Q: The target is the glucosamine/galactosamine-6-phosphate isomerase domain-containing protein from Vairimorpha.

Target sequence: MKFILTEDFKSEIYNLLVPYDNHPLNLMIAGGSLLNILDNPSISFLNSSQWKIFYADERCHKSCLNFTGSKPFLSYLNTDQIFKIDVESEDPVSQYKKVLEPIDLCLLGIGSDGHICSLFPDLNDLDTTEDVIQVFNPNVVSPNRITVSLHFLNTKVNNLYFVIPPKEKVKNVVKPHERICKRLQIEFTSIIDKKFNT

Starting minibinder: ESEEEKQKRIDREFQQFEFLLLLYLMAKHQSDGSEEDEKDMKELYDDFSKQLDEFSKELPQYKGMTLDEYIKLLLN

The predicted pose of the binder on its target:
Amino acid sequence: MKFILTEDFKSEIYNLLVPYDNHPLNLMIAGGSLLNILDNPSISFLNSSQWKIFYADERCHKSCLNFTGSKPFLSYLNTDQIFKIDVESEDPVSQYKKVLEPIDLCLLGIGSDGHICSLFPDLNDLDTTEDVIQVFNPNVVSPNRITVSLHFLNTKVNNLYFVIPPKEKVKNVVKPHERICKRLQIEFTSIIDKKFNT
Amino acid sequence: ESEEEKQKRIDREFQQFEFLLLLYLMAKHQSDGSEEDEKDMKELYDDFSKQLDEFSKELPQYKGMTLDEYIKLLLN
Repeated sequence: MKFILTEDFKSEIYNLLVPYDNHPLNLMIAGGSLLNILDNPSISFLNSSQWKIFYADERCHKSCLNFTGSKPFLSYLNTDQIFKIDVESEDPVSQYKKVLEPIDLCLLGIGSDGHICSLFPDLNDLDTTEDVIQVFNPNVVSPNRITVSLHFLNTKVNNLYFVIPPKEKVKNVVKPHERICKRLQIEFTSIIDKKFNT
Repeated sequence: ESEEEKQKRIDREFQQFEFLLLLYLMAKHQSDGSEEDEKDMKELYDDFSKQLDEFSKELPQYKGMTLDEYIKLLLN
């Protein structure tokens, strides 16, 4: 397992994108604090014309917070490069299964309850073989979610990164996240705050 | 399971241990010092220490290494 200690998350994420300057890229992103890290004007100097942007999850709510929160980053791209989860369609799961492609680079956060994507540690759907599922968590503000599965991450993702900036609260993450971590069958890299050892 | 399959499983499990240990270190850094947090951090520390000892039976480079020594190695 690899990890990167950093004081500058925007530079580290930019460095992950540099190899794809003027090159095809299937990029999958999560929401949350990652979206502020992707709000980086330096990315606009890369030729992203061959990139496709996919989402790891979305709230089944018209606000579409992961899509709408990514708009500063999406401003560097054309609209035909953006493959949002259409949560207002009649069957968002089937819609997104048809859209998804294998992913070159997947950038995920970890929630304070240990979840990744919208895969919550205490839910029963961690072992599904479906690439895309709908989940329900009554303990969050937008309880209905469309998410890629651990099966998708294990079978369709080439490079997986967990991005954990210093503002993320990981106090109660370790034990719940163990259920998810033990189901990951691919290598991944963690980008974490250099200062936690100080 | 074959020797190759066993070694791949051990390596994967150790990588998972390392990642969970990194999450623990971040959680400890964020701790507010309450009695409940201190108890939780001690229980996690003791559990990680026990896991490292178990892994050292299959990964002899870690034999006799304390968890604090391993954390130092990991972060260098």

All structures and binding effects here are computed, not measured.

What does D40K/L74M do in the first round?

A: Predicted binding is improved, and both changes enter the parent sequence. On binder helix 2, D40 had no lasting contact, whereas K40 hydrogen-bonds to target N172. On helix 3, M74 rests against target F3, as the leucine did. The new bond may explain the gain, but neither change is tested alone.

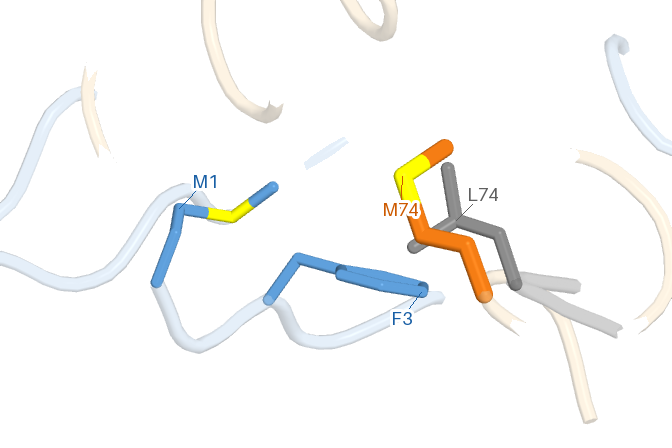
L74M near target M1 and F3, with the old side chain gray, the new one orange and target residues blue. Dashes in these pictures mark polar contacts in a single prediction; the discussion ignores those that don't recur across predictions.

Q: What about D11E/F19H, on helix 1?

A: This also improves predicted binding, and both are kept. Binder F19 lay among target I110, F162, H177, F188 and S190. H19 keeps a ring against F162 and F188 while hydrogen-bonding to H177 and S190, suggesting that this partly polar pocket suits a polar ring. Position 11 has no steady contact either way.

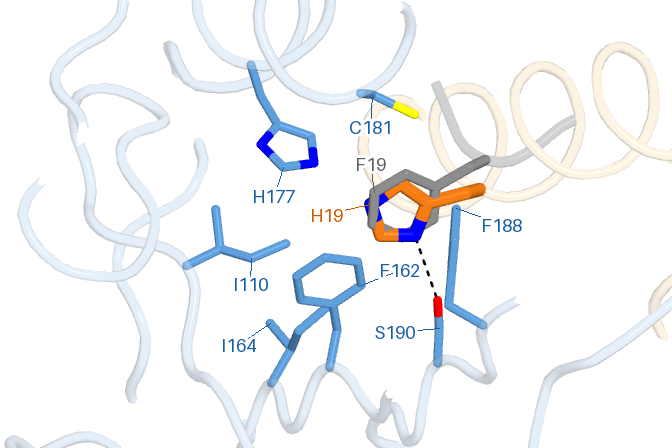
F19H among target F162, H177, F188 and S190.

Q: How does L20W/L44F fare?

A: Predicted binding is greatly reduced. Binder W20, on helix 1, retains the leucine's contacts with target E178 and C181 but loses H177. F44, on helix 2, still meets target V174 and K175. The larger rings may fit poorly against this target helix.

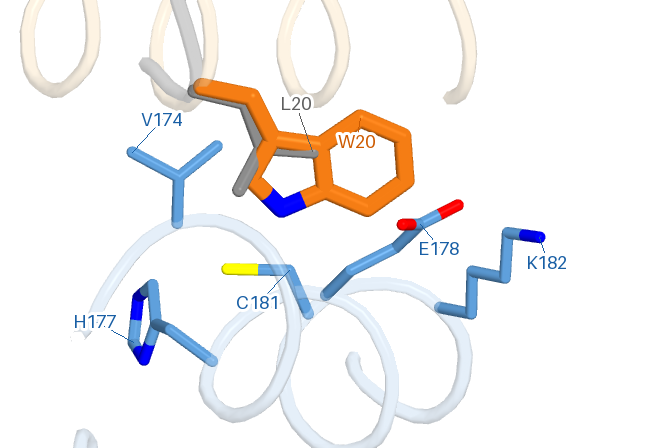
L20W beside target H177, E178 and C181.

Q: And H19L/L22K?

A: The pair reduces predicted binding. Binder L19 keeps hydrophobic contacts but cannot hydrogen-bond to target H177 and S190. K22 brings a charge against target F3 and I192, where leucine sat, and also reaches F196. Either the lost bonds or the charge among nonpolar groups could be responsible.

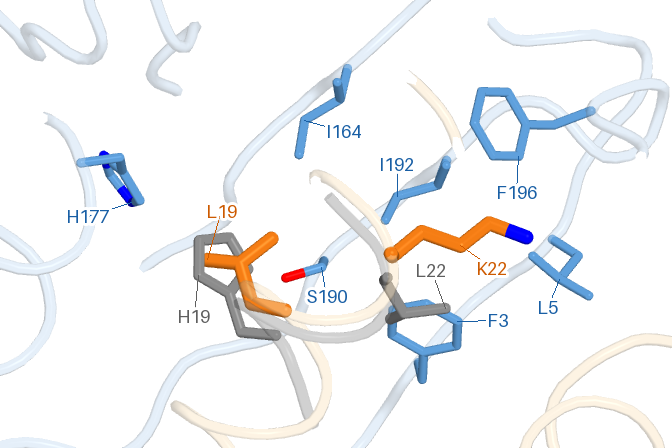
H19L/L22K with target F3, H177, S190 and I192.

Q: What happens with L22F/H29L?

A: Predicted binding is essentially unchanged, so the parent sequence stays. Binder F22 still covers target F3 and I192, and L29, further along helix 1, takes over the histidine's contact with target F196. Both sites appear to accept these hydrophobic replacements.

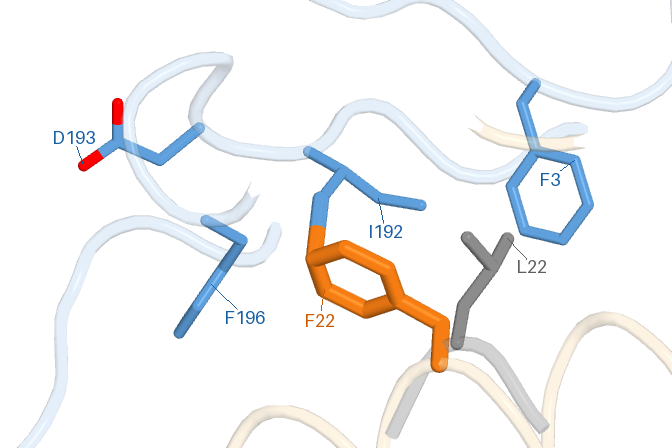
L22F next to target F3 and I192.

Q: What is the effect of E18K/F48Q?

A: Again, predicted binding is about unchanged. Binder E18, on helix 1, leaned on target M1, and F48, on helix 2, on target V174. Their replacements only graze those partners, so neither contact seems essential.

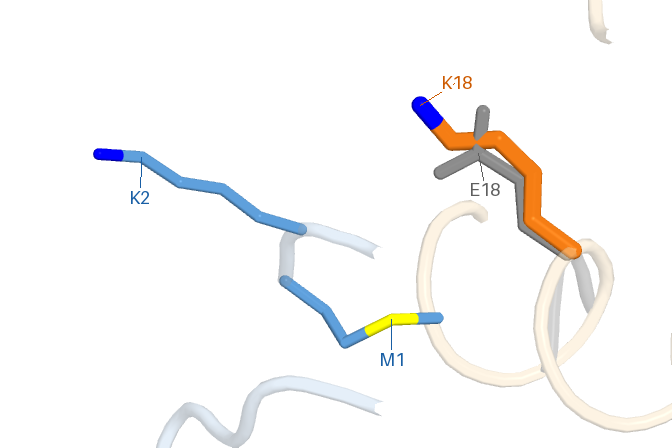
E18K near target M1 and K2.

Q: And R12H/S31E?

A: These leave predicted binding much as it was. Binder H12 preserves the arginine's contact with target Q185 and adds a hydrogen bond to the L184 backbone. In the binder's loop, E31 loses the serine's faint contact with target K171, despite its complementary charge.

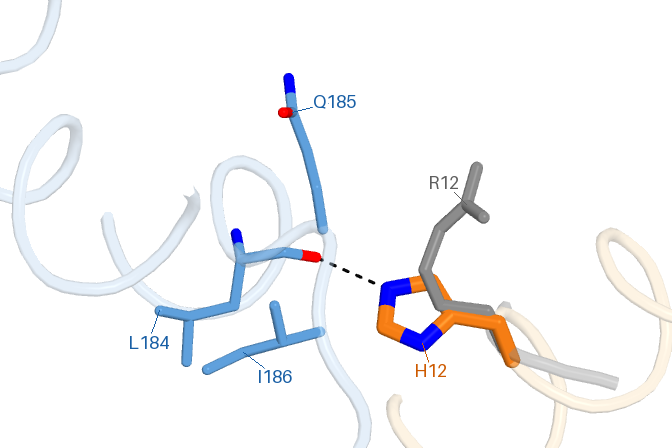
R12H beside target L184 and Q185.

Q: Where does A27Q/L44R lead?

A: To reduced predicted binding. Binder A27, on helix 1, touched target K171; Q27 adds V170 and hydrogen bonds to the K171 and V173 backbone. R44, however, keeps only target V174 and loses K175, perhaps through charge repulsion. The extra bonds do not make the pair an improvement.

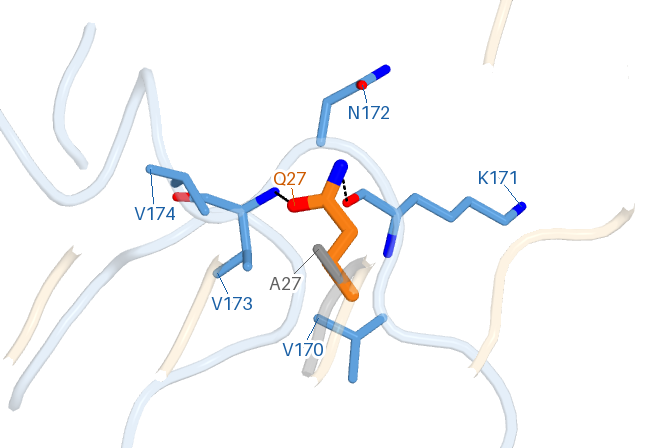
A27Q with target V170, K171 and V173.

Q: What comes of E18M/L22E?

A: Predicted binding is sharply reduced, and the binder cannot be placed reliably, so its new contacts are unknown. Binder E18 touched target M1, while L22 covered F3 and I192. A charge on that hydrophobic patch is a plausible cause, consistent with the lysine and phenylalanine rounds at position 22.

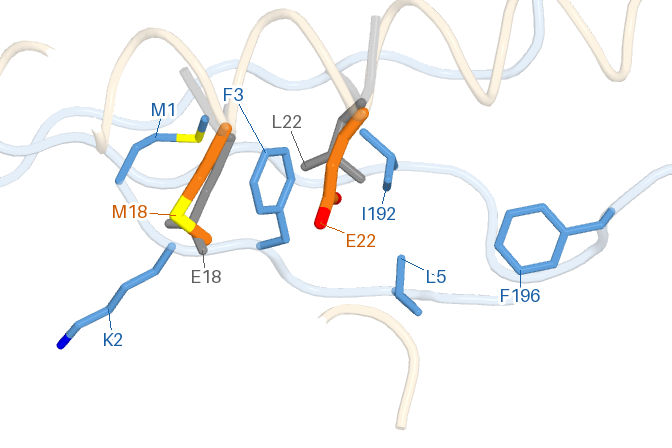
E18M/L22E near target M1, F3 and I192.

Q: How about L23T/Y24H, on helix 1?

A: There is a large reduction in predicted binding. Binder L23 reached target I110, V173 and H177, but the shorter T23 meets only V173 and V174. Position 24 skims target V174 before and after. Binder M26 also loses target I192 and F196, so the smaller side chain may loosen the hydrophobic center.

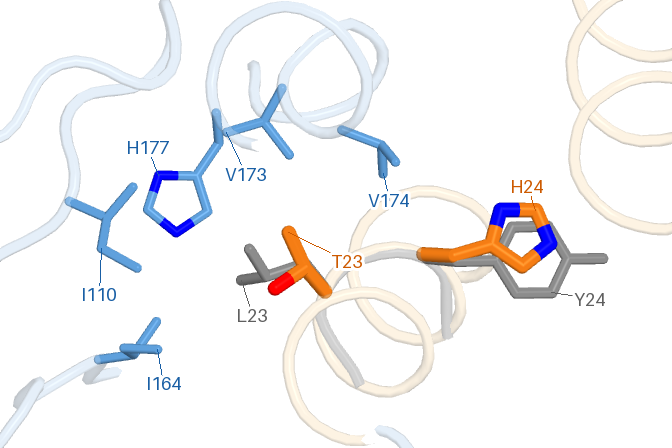
L23T/Y24H with target I110, V173, V174 and H177.

Q: What does A27F/F48W do?

A: It reduces predicted binding. Binder F27 still touches target K171, and W48 still touches V174. However, K171 loses its salt bridge with binder D32 and its backbone hydrogen bond with binder Q30. Added bulk may disturb the fit around this target loop.

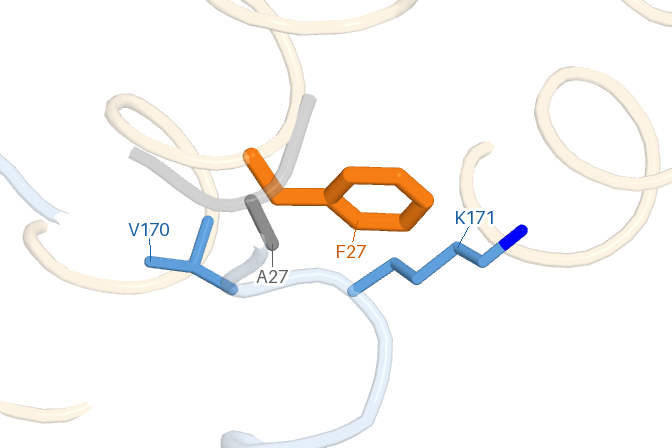
A27F beside target V170 and K171.

Q: And Q15N/E18Q, on helix 1?

A: Predicted binding is improved, and both join the parent sequence. Binder N15 preserves the glutamine's contact and backbone hydrogen bond with target F188, and adds contact with K2. Q18 trades the glutamate's contact with target M1 for light brushes with M1, K2 and F3. Binder Q16 gains target F188 and binder L23 gains I164, but both also occur in a neutral round, so the contacts do not clearly explain the gain.

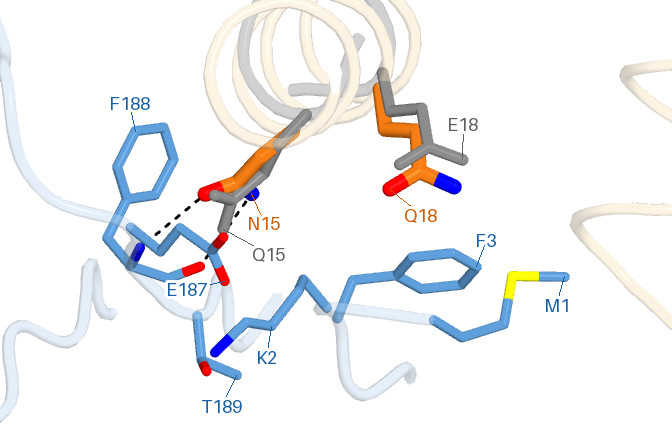
Q15N/E18Q among target M1, K2, F3 and F188.

Q: How does L23W/D47Y turn out?

A: Predicted binding is reduced. Binder W23 keeps target I110 and I164 and reaches K167, V170 and V173, but loses H177. On helix 2, Y47 replaces the aspartate's unfavorable closeness to target E178 with a hydrogen bond, yet gives up a salt bridge to K175. The binder's D32 also loses its bridge to target K171. Crowding or lost charge pairs could account for the result.

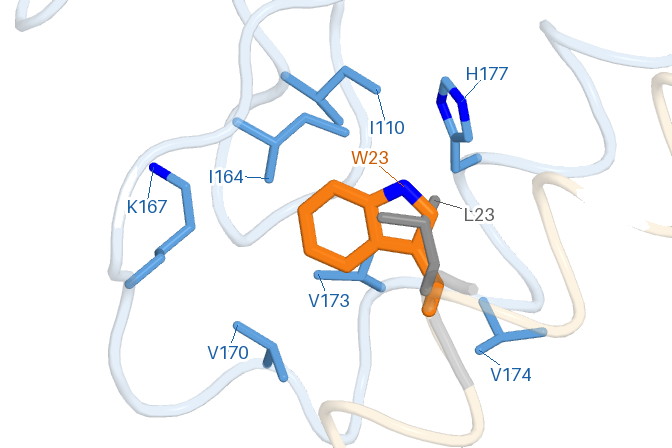
L23W among target I110, I164, V170, V173 and H177.

Q: What about L25Y/F48T?

A: Predicted binding is greatly reduced, with no dependable model of the complex. Binder L25, on helix 1, lay against target F196, and F48 against V174. The earlier tolerance of glutamine at 48 casts suspicion on the bulky tyrosine, though threonine, a poor helix former, could also contribute.

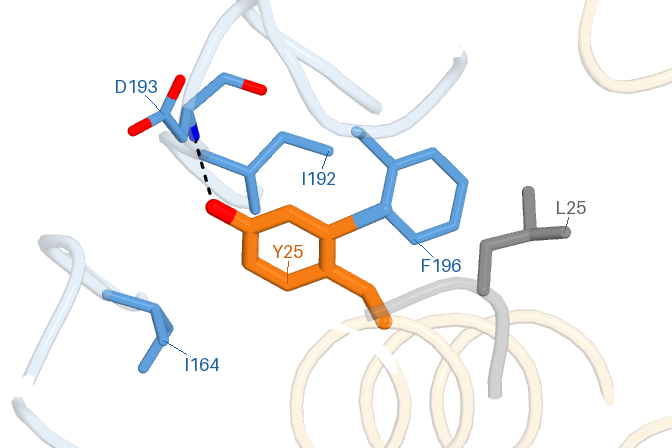
L25Y near target I192 and F196.

Q: And L20K/L23S?

A: Here too predicted binding is much reduced, and the binder's placement is uncertain. Binder L20 touched target H177, E178 and C181, while L23 touched I110, I164 and H177. A charged residue and a small polar one probably cannot replace that hydrophobic cover.

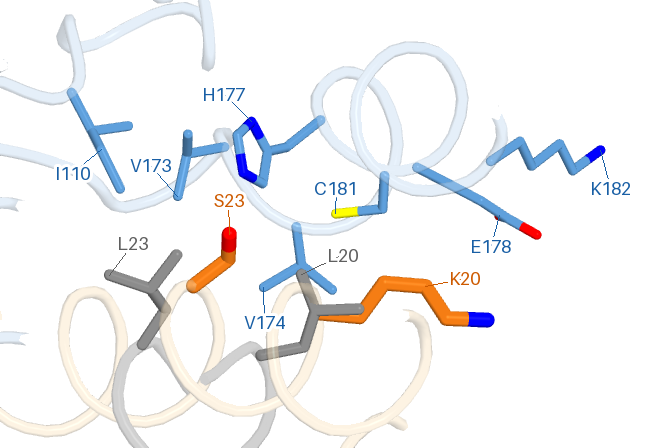
L20K/L23S with target I110, H177, E178 and C181.

Q: Which design is best overall?

A: The one carrying D11E/Q15N/E18Q/F19H/D40K/L74M. Its predicted binding is greatly improved over the start, and its interface is modelled with confidence.

Final sequence: ESEEEKQKRIEREFNQFQHLLLLYLMAKHQSDGSEEDEKKMKELYDDFSKQLDEFSKELPQYKGMTLDEYIKLMLN

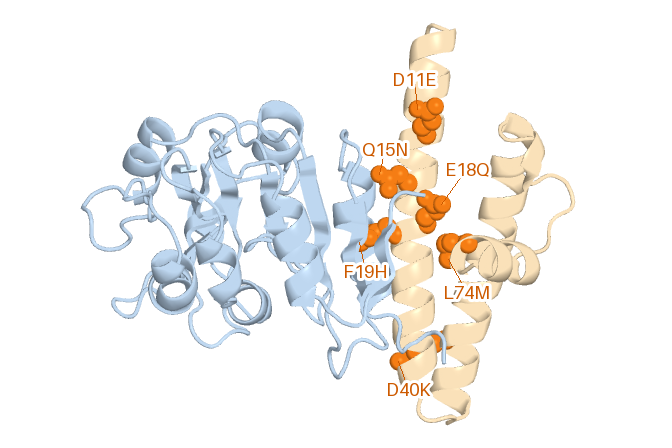
The final complex, with the target pale blue, the binder pale orange and side chains that differ from the start as orange spheres.

Q: What does this target want from a binder?

A: The predictions favor a hydrophobic face on binder helix 1 with well-placed polar groups, although paired changes leave individual credit uncertain. Leucines at binder positions 20, 23 and 25 cover target C181, I110 and F196 respectively, M26 meets target I164 and I192, and position 22 takes leucine or phenylalanine against target F3. Histidine at 19 combines ring contact with hydrogen bonds to target H177 and S190.

Around this center, the favored binder has N15 and Q30 bonding to the target backbone, K40 bonding to target N172, and L44 against target V174. Binder D32 and D37 pair with target K171, and D47 with K175.

The predictions argue against charge at binder position 22, either shrinking or enlarging L23, replacing L20 or L44, and adding bulk at 25 or 27.